# Minibinder design against an archaeal uracil-DNA glycosylase-like domain-containing protein

Target sequence: MEKCNQCLGASNFHYGVRGKNADRSKILFVLNKPDSRTHSLFGYEAALQETKTGQQLAEILKYNGITFEDIYLTNFYKCSLSHDREPSKKEYKKCLKIFKEQIKEFKPEKIVLFGRNPYMHLFPESSKKENLEKKAGKILHLKRIPVMISLHPSTIWALRAPEKQEIHYRKIQDFLTRQ

Starting binder sequence: SRREREAEELLQTLLSLGRYALRKLGMTAEEVIARVAAAGFPEDPEHAETFRRTVREMERELRQ

Here is the predicted structure of the unmutated complex.
């Protein structure tokens, strides 16, 4: 696959963290883009998992009785951008192509999109009709692959009340355990 | 304040990353401290001192 040099250069390109059991589970979790501040400190696994979002995602995984080893965790954008600038249309199109190649290679059986941006990137027509809040918990399809739309982990965490958070954790659990 | 909350959250993230580096990457406390400092973190001098002290304590605890 071609490296994306237009985002931040070659050294920051990374497909994500493929847990050692991900090829059995076929579960793909999709966030938006890397955090530019801490991305390079201790490697890409830490950049995805030891952040505030990663810790919040770990709580979702714990509720499901699984760990990061049981999923492929990725960002839609494969590079961090300097000063957290917004990606250009050219960068969007390139990363969309790379994401489609990533899907062809990994062949996920279940995808969870976390937050408004991955939802907009992959289902632009749906997102024009219904916002994230109305679509959260619903299942769309990329061809025949089921894709659950989810609130971002930070949004679920901000609900504070455990019973409110559990509603969203259970929707993810129900999706991941179907079949 | 918002700025203080953000600085505290960054410190906690850096400590989590430091623990990861000590345990999983096999780095020493001084290697962790040097790498984080080279990236310009933490910006708050009091947080920088707290970070150095805490990472060294984590290393000592891991040697037990």
């Amino acid at each position: 696959m071609e490296k994306c040099n237009q985002c931040l250069g070659a050294s920051n390109f990374h497909y994500g963290v493929r847990g050692k059991n991900a090829d059995r589970s076929k579960i793909l979790f999709v966030l938006n883009k890397p955090d530019s501040r801490t991305h390079s400190l201790f490697g890409y696994e830490a950049a995805l998992q030891e952040t505030k979002t990663g810790q919040q995602l770990a709580e979702i995984l714990k509720y499901n009785g699984i760990t990061f080893e049981d999923i492929y965790l990725t960002n839609f954008y494969k590079c961090s951008l300097s000063h957290d600038r917004e990606p250009s249309k050219k960068e969007y199109k390139k990363c969309l192509k790379i994401f489609k190649e990533q899907i062809k290679e990994f062949k996920p059986e279940k995808i969870v999109l976390f937050g408004r941006n991955p939802y907009m990137h992959l289902f632009p027509e749906s997102s024009k009709k219904e916002n994230l809040e109305k679509k959260a918990g619903k299942i769309l399809h990329l061809k025949r692959i089921p894709v659950m739309i989810s609130l971002h982990p930070s949004t679920i965490w901000a609900l504070r009340a455990p019973e409110k958070q559990e509603i969203h954790y259970r929707k993810i659990q129900d999706f991941l355990t179907r079949q | 304040s918002r700025r203080e909350r953000e600085a505290e959250e960054l410190l906690q993230t850096l400590l989590s990353l430091g623990r990861y580096a000590l345990r999983k990457l096999g780095m020493t406390a001084e290697e962790v401290i040097a790498r984080v400092a080279a990236a310009g973190f933490p910006e708050d001098p009091e947080h920088a001192e707290t970070f150095r002290r805490t990472v060294r304590e984590m290393e000592r605890e891991l040697r037990q």

All structures and binding effects described here came from computational models, and none is an experimental finding.

## Step 1: S16R

The first edit replaced S16, on helix 1 of the binder, with arginine. The serine had hydrogen-bonded to target residues E50 and Q55.

When the binder took on S16R, its predicted engagement with the target was enhanced, and this design became the reference, the best so far and the base for the next edit. R16 hydrogen-bonded to the backbone of the target's E50 and lay against Q55. Its length probably let it offer a hydrogen bond and a packing surface at once, and its positive charge may have suited the acidic E50.

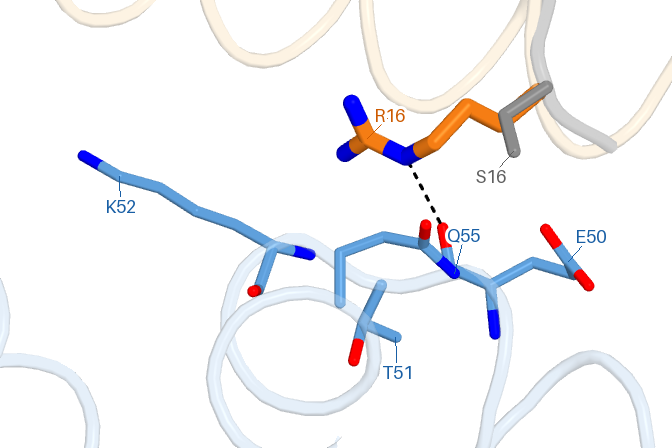
S16R beside target residues E50, T51, K52 and Q55, with the old side chain in gray, the new one in orange and the target's residues in blue. Only one of the repeated predictions is pictured each time, with dashes for its possible hydrogen bonds; some don't hold up in repeat predictions, and the text doesn't count them.

## Step 2: E9D and R53A

Two binder edits were made together. E9, on helix 1, had formed a salt bridge with the target's K52, while R53, on helix 3, had no lasting contact with the target.

Judged against the reference, E9D with R53A conferred improved predicted binding, and both were carried forward. D9 kept the salt bridge and also packed against K52, whereas A53 stayed out of contact. The shorter acid may have held the lysine more snugly, but neither edit was tried alone, so the gain could not be assigned to either.

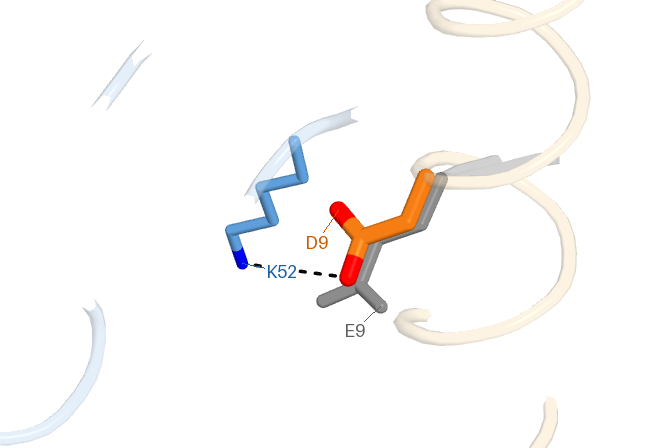
E9D beside target residue K52.

## Step 3: Y20W

Binder residue Y20, on helix 1, had rested against E45, A46 and E50 on a helical stretch of the target. It was exchanged for the larger tryptophan.

With Y20W introduced, what the model showed was roughly steady binding, and the reference kept its tyrosine. W20 covered the same target residues. Either aromatic ring appeared able to lie across this surface, and the extra bulk found no new partner.

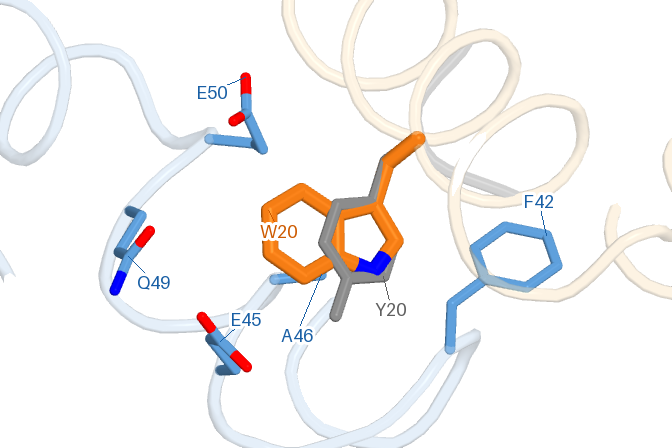
Y20W with target residues F42, E45, A46, Q49 and E50.

## Step 4: E49A

E49, on helix 3 of the binder, had made no consistent contact with the target. The edit trimmed it to alanine and removed a negative charge.

With the binder carrying E49A, its predicted engagement was essentially preserved, and the edit was not kept. A49 did not reach the target either, which suggested that this side chain had little bearing on the interface.

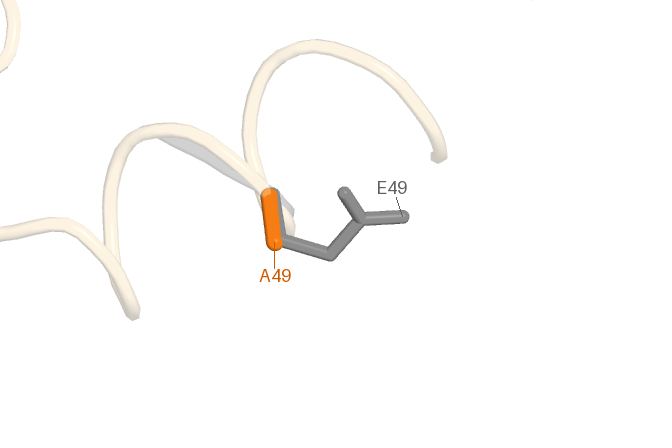
E49A, with no target residue near enough to be drawn.

## Step 5: F41L

F41, in a loop of the binder, had leaned on R37 in a loop of the target. The edit swapped its aromatic ring for leucine.

Compared with the reference, F41L conferred improved binding in the prediction, and this design became the new reference. The binder's L41 still packed against R37, while R16 lost some packing against the target's E50. These contacts did not explain the gain, though a smaller hydrophobic side chain may have fitted more easily beside the arginine.

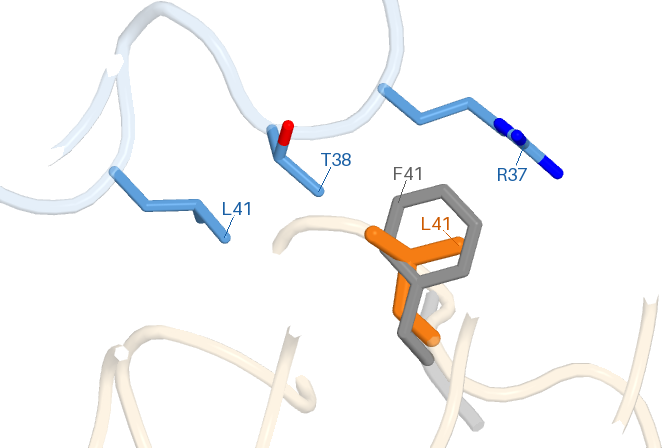
F41L with target residues R37, T38 and L41.

## Step 6: L17V and Y20L

Two residues on binder helix 1 were made smaller together. L17 had nestled among target residues T38, F42, A46 and E50, and Y20 had covered E45, A46 and E50.

Once L17V and Y20L were introduced, what emerged was far looser predicted binding, and both were discarded. The model could not place this binder on the target with confidence, so no new contacts could be read. Shrinking two neighboring side chains probably left the middle of the interface underfilled, though the share of each edit was unknown.

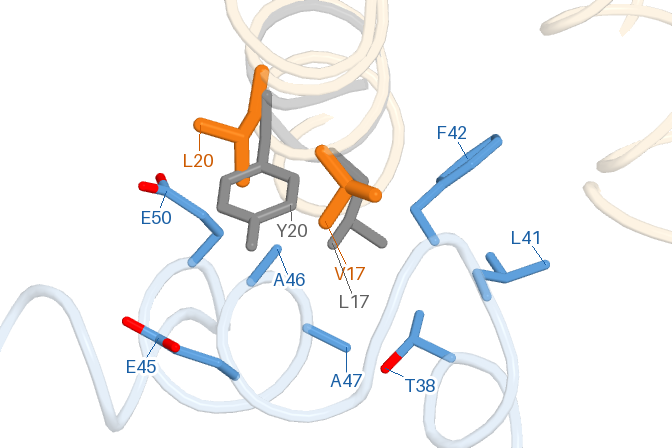
L17V and Y20L with target residues T38, L41, F42, E45, A46, A47 and E50.

## Step 7: V32Q

V32, on binder helix 2, had only grazed the target's F42. It was replaced with the longer, polar glutamine.

When the binder took on V32Q, its predicted engagement was severely impaired, and the reference stood. Q32 packed against F42, so the added contact did not account for the loss. One possibility was that a polar amide sat poorly among the hydrophobic side chains around that ring.

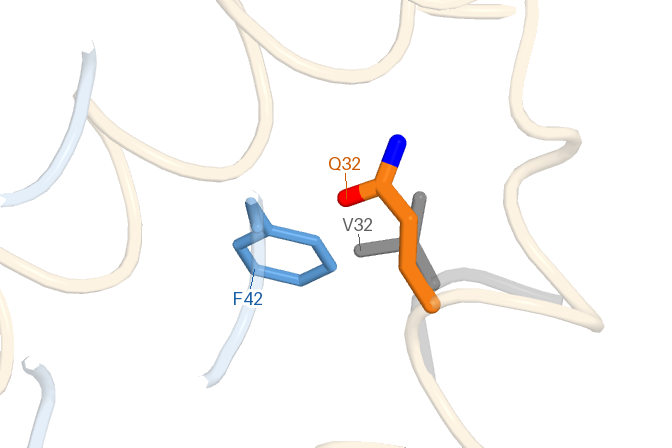
V32Q beside target residue F42.

## Step 8: R16T

The binder's R16 had hydrogen-bonded to the backbone of target E50 and lain along Q55. This edit put a short, branched threonine in its place.

Judged against the reference, R16T conferred greatly diminished predicted binding, and arginine was retained. T16 packed against E50 but lost the hydrogen bond and the contact with Q55. Elsewhere, binder T13 gained packing with target T51, and binder Y20 came away from target E45. Threonine probably lacked the reach to stand in for arginine, and the other changes hinted at a shift in how helix 1 sat.

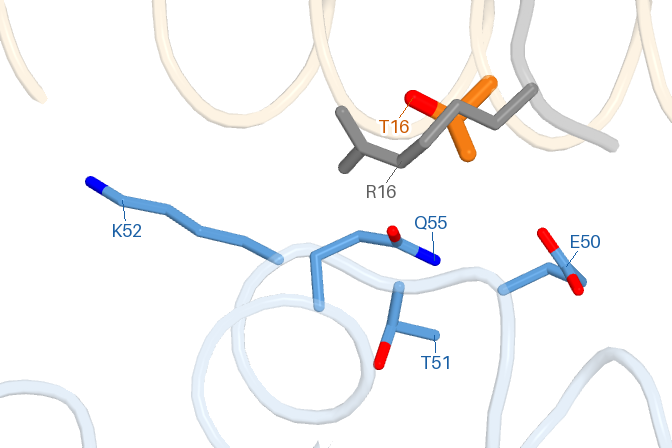
R16T with target residues E50, T51, K52 and Q55.

## Step 9: R35Y

R35, on binder helix 2, was changed to tyrosine. In the reference it had hydrogen-bonded to the backbone of the target's L41 and packed against that residue and F42.

With R35Y in place, what the model showed was much looser binding, and the edit was dropped. Y35 kept the packing but not the hydrogen bond. Binder R16 gained packing with target E50, and binder Y20 lost its contact with target E45. The result suggested that covering this target loop was not enough, and that arginine's bond to its backbone helped anchor helix 2.

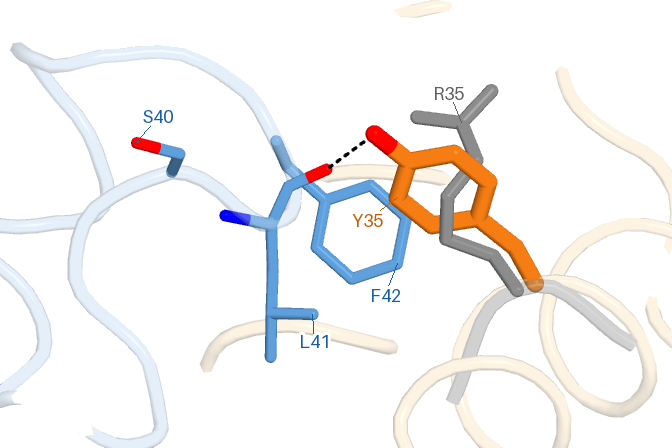
R35Y with target residues S40, L41 and F42.

## Step 10: T13Y

T13, on binder helix 1, had lightly brushed target residues T38, E50, T51 and K52. The edit installed a much larger tyrosine.

Once the binder carried T13Y, its predicted engagement was sharply impaired, so threonine stayed. Y13 hydrogen-bonded to the target's D35 and T38 and packed against T51. However, binder D9 lost its packing with target K52, and binder L17 lost its packing with target E50. The ring may have acted as a wedge, making contacts of its own at the expense of its neighbors.

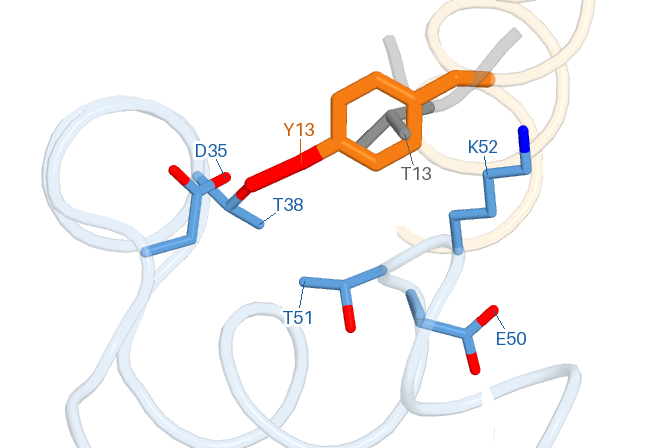
T13Y with target residues D35, T38, E50, T51 and K52.

## Step 11: L10K

L10, on binder helix 1, had made only glancing contact with the target's R37 and T38. It was changed to lysine.

Relative to the reference, L10K conferred far weaker predicted binding and was not carried forward. K10 placed a positive charge close to the likewise positive R37. Repulsion was a plausible cause, although losing a hydrophobic side chain here may also have mattered.

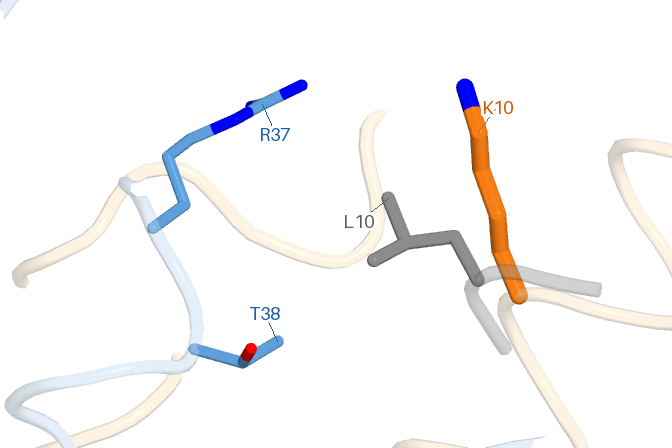
L10K with target residues R37 and T38.

## Step 12: R35M

Binder R35, which had gripped the target's L41 and F42 and bonded to the L41 backbone, was this time replaced with methionine.

When R35M was introduced, what followed was much looser predicted binding, and the reference was unchanged. No reliable bound arrangement emerged. Methionine is long and flexible like arginine, but its side chain has neither a charge nor a hydrogen bond donor. Together with R35Y, this pointed to arginine's charged tip as the likely important feature.

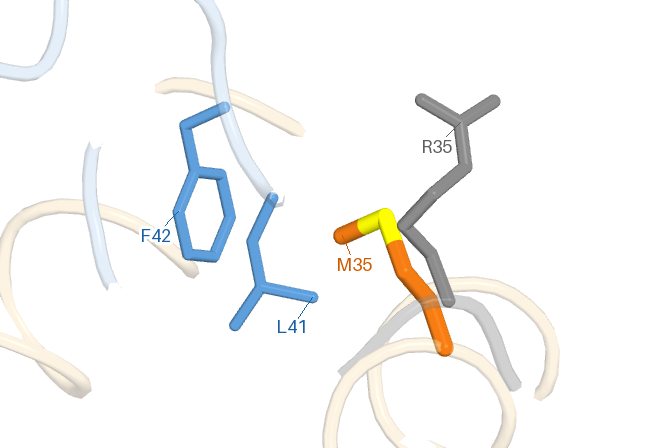
R35M with target residues L41 and F42.

## Step 13: R16S

This edit returned binder position 16 to its original serine, removing the arginine that had bonded to the backbone of target E50 and rested on Q55.

When the binder took on R16S, its predicted engagement was heavily impaired, and R16 remained. S16 hydrogen-bonded to E50 and Q55, as it had at the start. Both small hydroxyl residues had now fallen well short of arginine, which suggested that reach, packing and perhaps charge mattered here beyond hydrogen bonding alone.

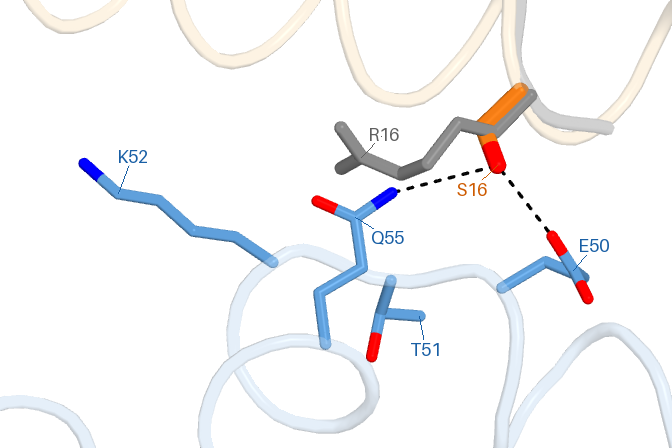
R16S with target residues E50, T51, K52 and Q55.

## Step 14: A21Y

A21, on binder helix 1, had set its methyl group against the target's F42. It was enlarged to tyrosine.

Judged against the reference, A21Y conferred greatly diminished predicted binding and was set aside. The binder's position on the target became uncertain, leaving no contacts to interpret. A gap filled by alanine probably had no room for an aromatic ring.

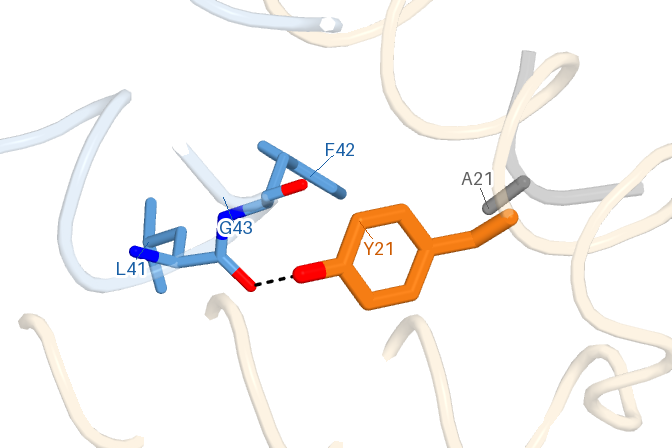
A21Y with target residues L41, F42 and G43.

## Step 15: A21S

The same binder alanine, which had touched target F42, was next changed to serine, a residue of similar size with a hydroxyl group.

With A21S introduced, what the model showed was far looser binding, and alanine was kept. Again the complex could not be modelled with confidence. Bulk alone was unlikely to explain this result. Serine is more polar and less helix-favoring than alanine, so the two variants together suggested a need for a side chain both small and nonpolar.

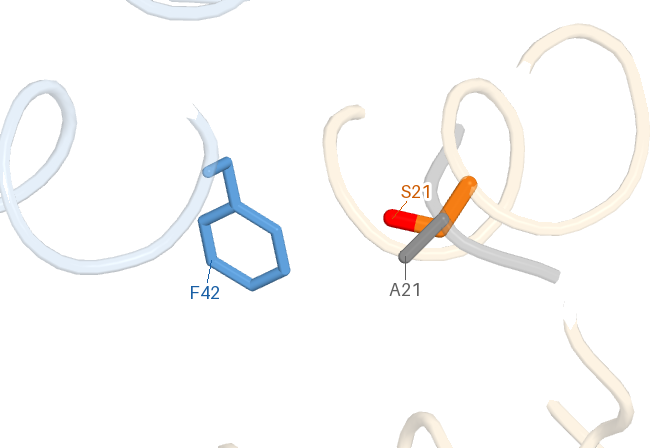
A21S beside target residue F42.

## Step 16: L10D and V36H

Two hydrophobic binder residues were replaced together. L10, on helix 1, had skimmed the target's R37 and T38, and V36, on helix 2, had pressed against F42.

With the binder carrying L10D and V36H, its predicted engagement was severely impaired, and neither edit was kept. The model found no dependable placement for the binder. Histidine may have crowded F42, or position 10 may have needed a hydrophobic residue, since neither design with a charge there fared well. The effects of the two edits could not be separated.

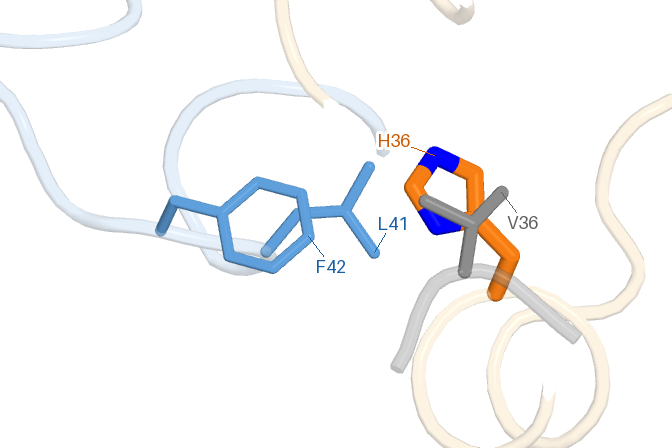
V36H with target residues L41 and F42.

## Step 17: L17I

Binder L17, which had sat among target residues T38, F42, A46 and E50, was changed to its isomer isoleucine.

Compared with the reference, L17I conferred much weaker predicted binding, and leucine was retained. I17 still met T38, F42 and A46 but no longer reached E50, while binder Y20 gained a hydrogen bond to target E45. Because size and hydrophobicity hardly changed, shape was the likely cause. Isoleucine branches next to the backbone, as does the valine tried with Y20L in step 6, and may have filled this site less well.

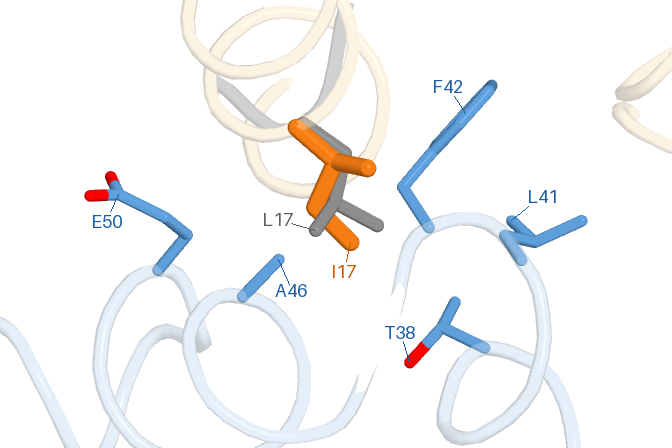
L17I with target residues T38, F42, A46 and E50.

## The final design

The best design was the reference set in step 5, which carried E9D, S16R, F41L and R53A. It was predicted to bind far better than the starting binder, and its interface was modelled with confidence.

Final binder sequence: SRREREAEDLLQTLLRLGRYALRKLGMTAEEVIARVAAAGLPEDPEHAETFRATVREMERELRQ

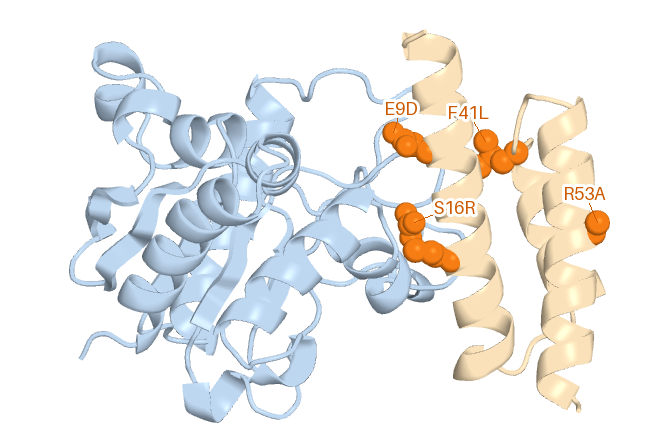
The whole final complex, with the target in pale blue, the binder in pale orange and the side chains that differ from the start as orange spheres.

## What the predictions favored for this target

The predictions favored a close, largely hydrophobic fit around the target's F42, supplied by binder residues L17, A21, L25, M27 and V36. Position 17 did best with leucine and position 21 with alanine, while L25 and M27 were never varied. Next to these, binder position 20 accepted either tyrosine or tryptophan over target residues E45, A46 and E50.

Around that center, the models preferred arginine at binder positions 16 and 35, bonding to the backbone of the target's E50 and L41 respectively. Both the starting and final designs paired an acid at binder position 9 with target K52, and leucine was favored over phenylalanine at binder position 41, against target R37.

The changes to avoid, as predicted, were short side chains at binder position 16, loss of the arginine at 35, branching near the backbone at 17, bulk at 13 or 21, polar replacements at 21 or 32, and a positive charge at 10 near the target's R37. New contacts made at the cost of the existing fit were not rewarded.